# Minibinder design review: a helix-hairpin-helix protein

The target is a helix-hairpin-helix protein from Bacillaceae.

Target sequence: MAKKPNPVLEKARQEAYNKGFKKGVEMGQDNACLIFASKFEGLQEVPGIGPKLMEKIVNHFGREYFEVVEVEKT

Starting binder: EEITFTVNLTGVDFSDASRAVEEIVEAAREELERRGLASARLIRRVRMIAGLLIAWLKSQGKTAKKVRFRMPQ

All structures and effects on binding described here are computed, and none has been measured.

## The second helix and the pairing strand

Met48→Leu + Lys66→Arg leaves predicted affinity about the same, so the starting binder remains the baseline. On the binder's second helix, leucine keeps target Phe36 and Ala37 but loses Cys33 and Phe40. On the binder strand that pairs with the target, arginine preserves the backbone hydrogen bonds to target Val69 and Glu70.

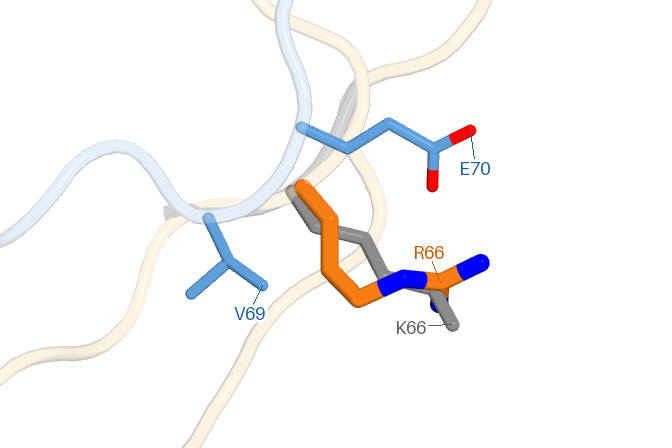
Binder Lys66→Arg beside target Val69 and Glu70, with the old side chain gray, the new one orange and target residues blue. Each close-up shows one of several predicted models, with close polar atoms joined by dashes; only those that persist from model to model count as bonds in the text.

Leu52→Met + Ala64→Thr + Lys66→Asn + Arg70→His ranks level with the baseline and is not kept. Methionine loses leucine's contacts with target Val58 and Phe66, and asparagine loses target Glu70. Threonine gains a hydrogen bond to the target Val69 backbone, and histidine lies against target Tyr65, Phe66 and Glu67. Gains and losses may cancel.

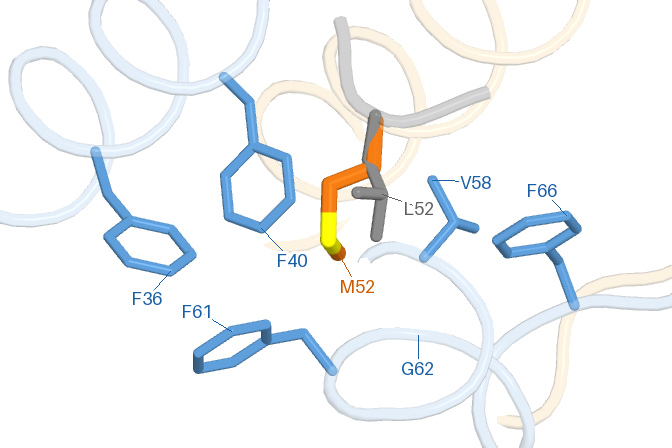
Binder Leu52→Met among target Phe40, Val58, Phe61 and Phe66.

With Arg45→Met + Ala55→Arg + Phe69→Arg + Arg70→Tyr, predicted affinity is lower, and the baseline stands. This design cannot be placed reliably, so its contacts are unknown. Binder Ala55 meets target Met54 in the baseline, and binder Phe69 grazes target Tyr65 and Phe66; arginine may suit neither nonpolar setting.

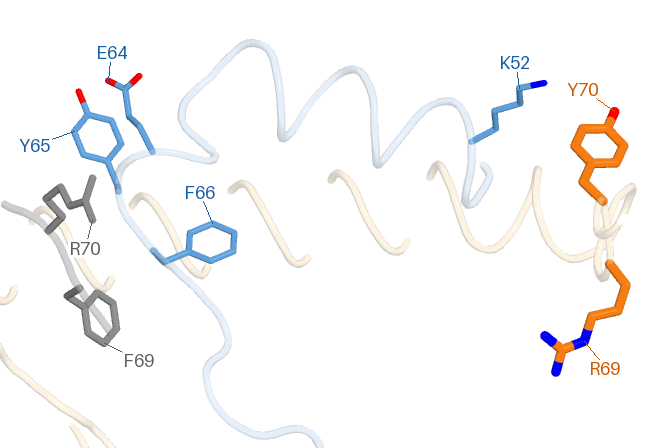
Binder Phe69→Arg + Arg70→Tyr, overlaid on the baseline pose near target Glu64, Tyr65 and Phe66.

Lys62→Trp + Phe69→Gln ranks lower and is dropped. Its placement is uncertain, and neither original strand residue has much contact with the target. Binder Phe69 might support the binder's own fold, though its replacement is not tested alone.

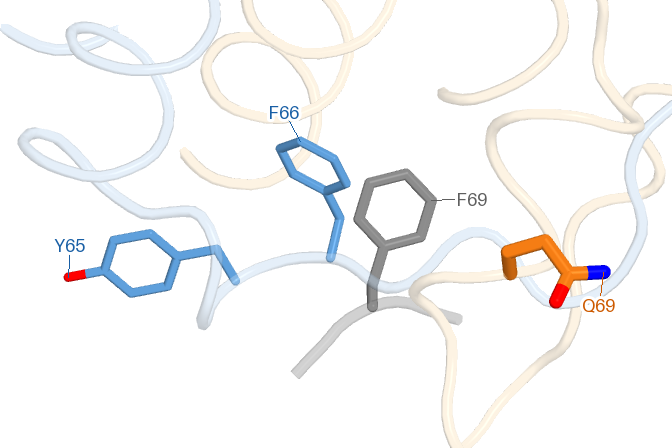
Binder Phe69→Gln, overlaid on the baseline pose near target Tyr65 and Phe66.

## The helices facing target Phe40 and Glu41

Ala17→Ser makes little difference to predicted affinity and is not adopted. The alanine, on the binder's first helix, rests against target Glu41. Serine could offer a hydrogen bond, but the modelled complex is too uncertain to show one.

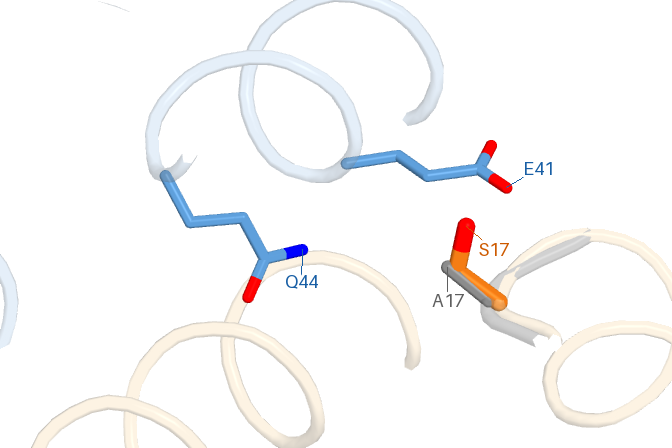
Binder Ala17→Ser, overlaid on the baseline pose near target Glu41 and Gln44.

Met48→Leu + Gly51→Ala + Lys62→Leu + Lys66→Arg ranks higher and becomes the baseline. The replacements at 48 and 66 were neutral together, which points toward the other two. Binder Ala51 sets a methyl group against target Ala37 and may steady the helix, whereas binder Leu62 only brushes target Val71. Alanine is a plausible contributor, but is not isolated.

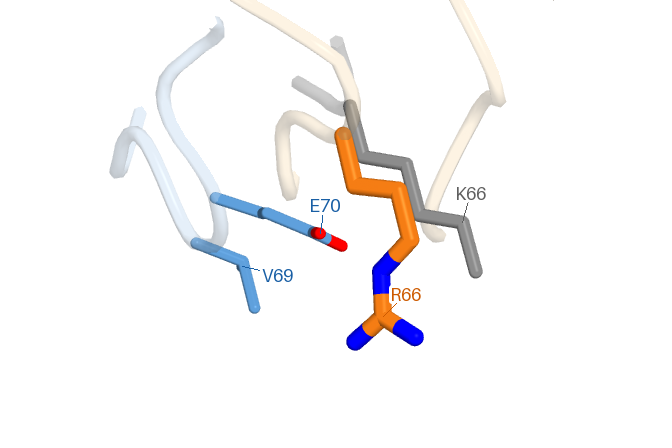
Binder Lys66→Arg alongside target Val69 and Glu70.

Ser18→Arg + Trp56→Leu gives higher predicted affinity, and both carry forward. Leucine retains tryptophan's contacts with target Glu55, Val58 and Phe66 while giving up Arg63 and Val68. Binder Leu48, Ala51 and Leu52 now reach target Ala37, Phe40 and Val58 respectively, suggesting that less bulk lets the helix settle. Arginine, like serine, only skims target Glu41, though its charge is complementary.

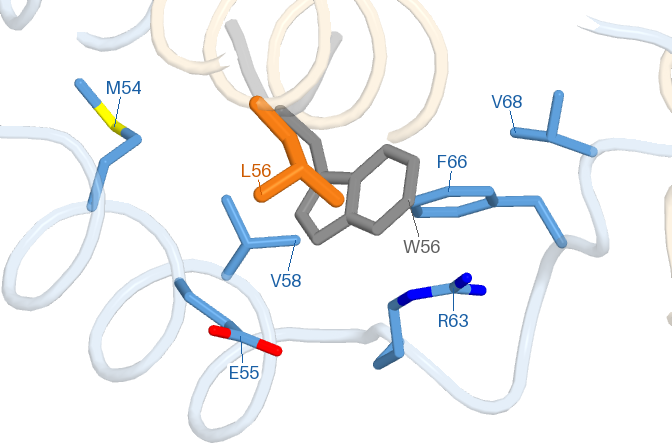
Binder Trp56→Leu among target Glu55, Val58, Arg63, Phe66 and Val68.

## The hydrophobic center and its borders

Arg44→Ile + Leu56→Glu + Leu62→Glu + Arg66→Gln ranks far lower and is discarded. No dependable pose emerges. The replacements remove arginines that form salt bridges with target Asp30 and Glu70, and put an acid where binder Leu56 meets target Glu55, Val58 and Phe66. Lost attraction and a partly buried charge could both contribute.

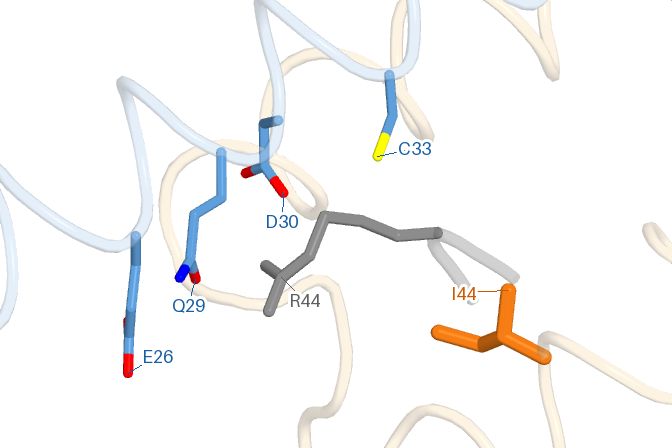
Binder Arg44→Ile, overlaid on the baseline pose near target Gln29, Asp30 and Cys33.

For Leu52→Val + Arg68→Phe, predicted affinity is far lower, leaving the baseline unchanged. The new contacts cannot be established. Valine is shorter and less suited to a helix than the leucine that meets target Phe40, Val58 and Phe61, and phenylalanine cannot reproduce arginine's salt bridge to target Glu67.

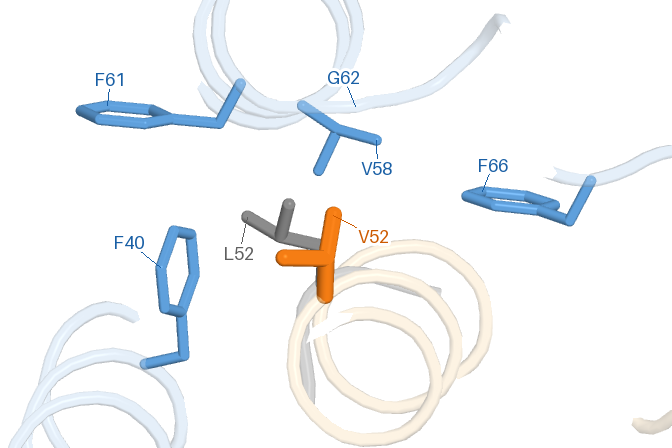
Binder Leu52→Val facing target Phe40, Val58 and Phe61.

Leu53→Pro + Phe69→Met ranks far lower and is set aside. Binder Leu53 normally touches target Phe66, but this design has no trustworthy placement. Proline lacks the backbone hydrogen a helix needs and probably distorts it; losing binder Phe69 may add to the cost.

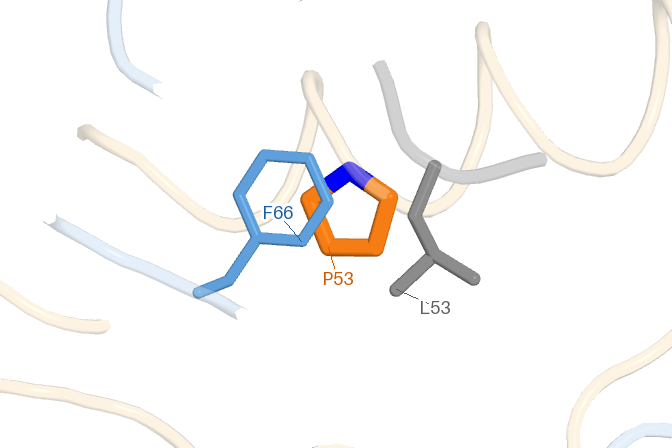
Binder Leu53→Pro beside target Phe66.

## Around target Glu41

Val21→Thr + Ala40→Ser has higher predicted affinity and becomes the baseline. Valine simply touches target Glu41 from the first helix, while the similarly sized threonine hydrogen-bonds to it. That seems the likelier source of the gain, since the serine on the second helix hardly reaches target Glu26.

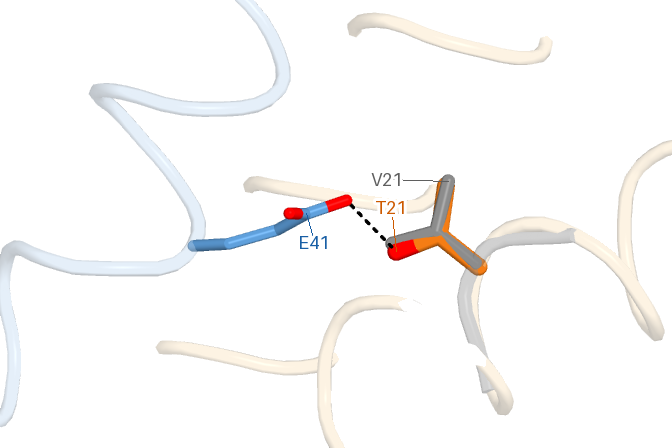
Binder Val21→Thr beside target Glu41.

Arg18→His ranks higher and is kept. In the current baseline, arginine forms a salt bridge with target Glu41. Histidine instead hydrogen-bonds to that glutamate and rests against it, and binder Thr21 gains close contact with it too. A snug polar fit appears to matter more here than charge.

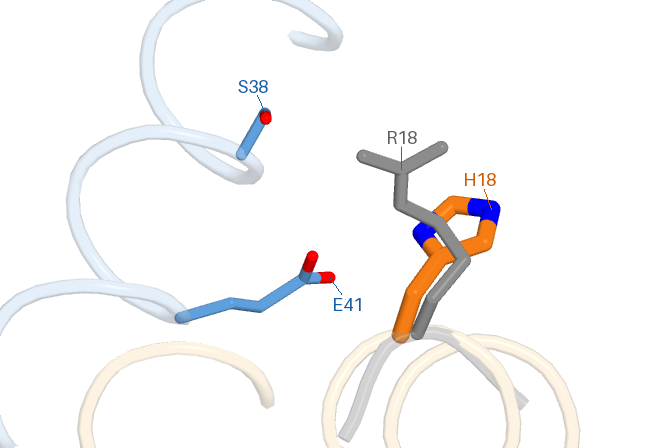
Binder Arg18→His near target Ser38 and Glu41.

With Ala51→Lys + Leu52→Ile, predicted affinity is far lower, and neither is retained. The pose is unresolved, but lysine probably crowds the space alanine occupies against target Ala37 and Phe40. Isoleucine branches near the backbone, as valine does, and may fit poorly against target Phe40, Val58 and Phe61.

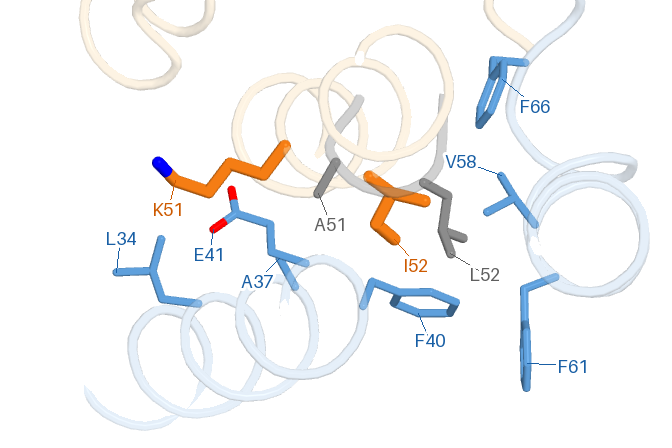
Binder Ala51→Lys + Leu52→Ile among target Ala37, Phe40, Val58 and Phe61.

## The acidic edges

Ala17→Glu + His18→Arg + Lys65→Asp + Arg66→Gln ranks far lower, so the baseline holds. Binder Glu17 gains a hydrogen bond to target Gln44 but approaches target Glu45. Binder Asp65 loses lysine's salt bridge to target Glu72 and sits near both that acid and Glu70. Repulsion is a likely cost, alongside the loss of histidine's hydrogen bond to target Glu41 and of backbone pairing with target Val69.

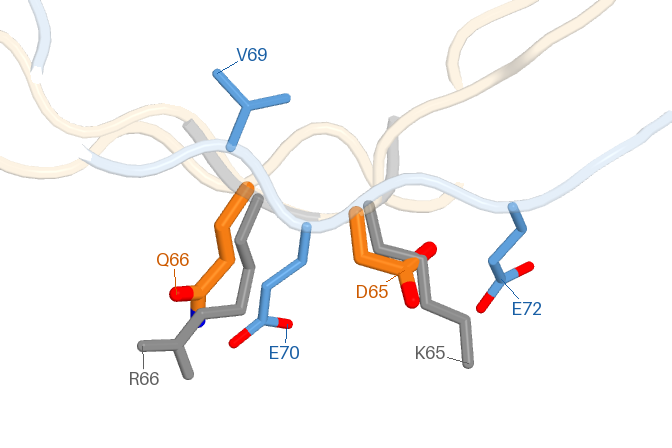
Binder Lys65→Asp + Arg66→Gln opposite target Val69, Glu70 and Glu72.

Arg44→Asn alone makes predicted affinity far lower, and arginine stays. From the second helix, arginine forms a salt bridge with target Asp30 and a hydrogen bond with target Gln29. Asparagine still hydrogen-bonds to the aspartate and touches target Cys33, but loses the salt bridge and the glutamine, suggesting that charge and reach matter here.

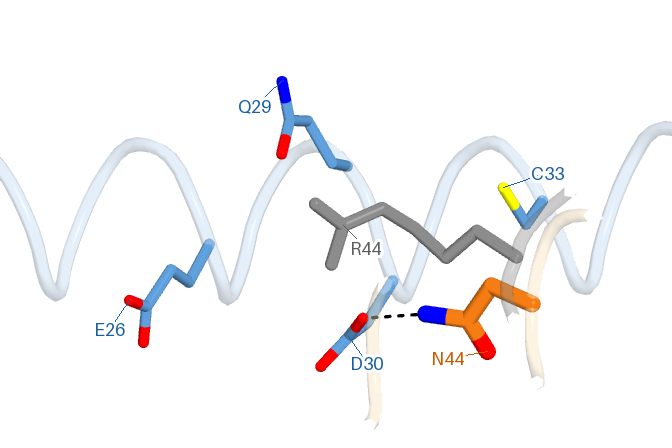
Binder Arg44→Asn near target Glu26, Gln29, Asp30 and Cys33.

Lys58→Arg + Arg68→Tyr ranks higher, and both are adopted. Binder Arg58 touches target Gln44, as lysine did. Tyrosine keeps the backbone bond to target Glu67 and trades the salt bridge for contact with target Val69, while binder Leu57 and Leu62 gain target Val68 and Val71. Better nonpolar contact along the strand may explain the result. Because an aromatic residue is tolerated at binder position 68, valine becomes the likelier cause of the drop with Leu52→Val + Arg68→Phe.

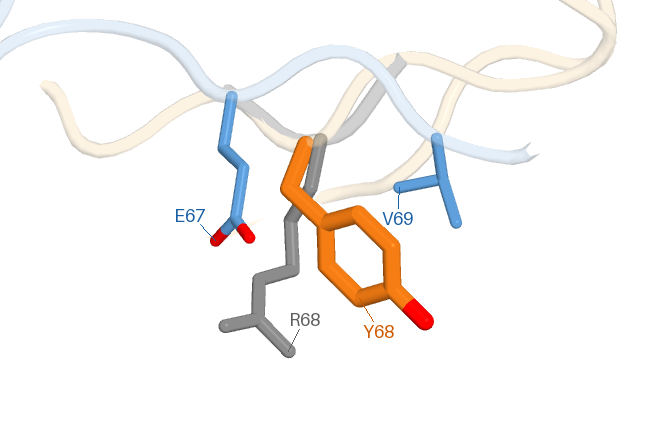
Binder Arg68→Tyr beside target Glu67 and Val69.

## The whole interface

This last design is the best overall, with predicted affinity far higher than the starting binder's. It carries Ser18→His + Val21→Thr + Ala40→Ser + Met48→Leu + Gly51→Ala + Trp56→Leu + Lys58→Arg + Lys62→Leu + Lys66→Arg + Arg68→Tyr.

Final binder: EEITFTVNLTGVDFSDAHRATEEIVEAAREELERRGLASSRLIRRVRLIAALLIALLRSQGLTAKRVYFRMPQ

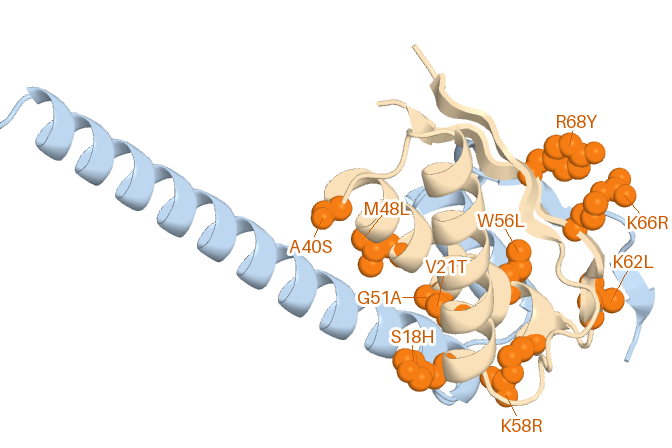
The final complex, with the target pale blue, the binder pale orange and side chains that differ from the start as orange spheres.

The predictions favor a binder helix with modestly sized nonpolar side chains: Ala51 against target Ala37 and Phe40, and leucines at 48, 52, 53 and 56 across the surface that includes target Phe36, Val58, Phe61 and Phe66. Around it, they favor binder Arg44 reaching target Asp30, and binder His18 and Thr21 hydrogen-bonding to target Glu41. The binder strand pairs through its backbone, with its Lys65 and Arg66 facing target Glu72 and Glu70 and its Tyr68 covering target Val69.

The clearest change to avoid is trading binder Arg44 for a short neutral residue. Combined replacements also argue against proline or added charge in the helix's nonpolar face, valine or isoleucine at binder position 52, the loss of binder Phe69, and acidic side chains opposite the glutamates of the target's strand.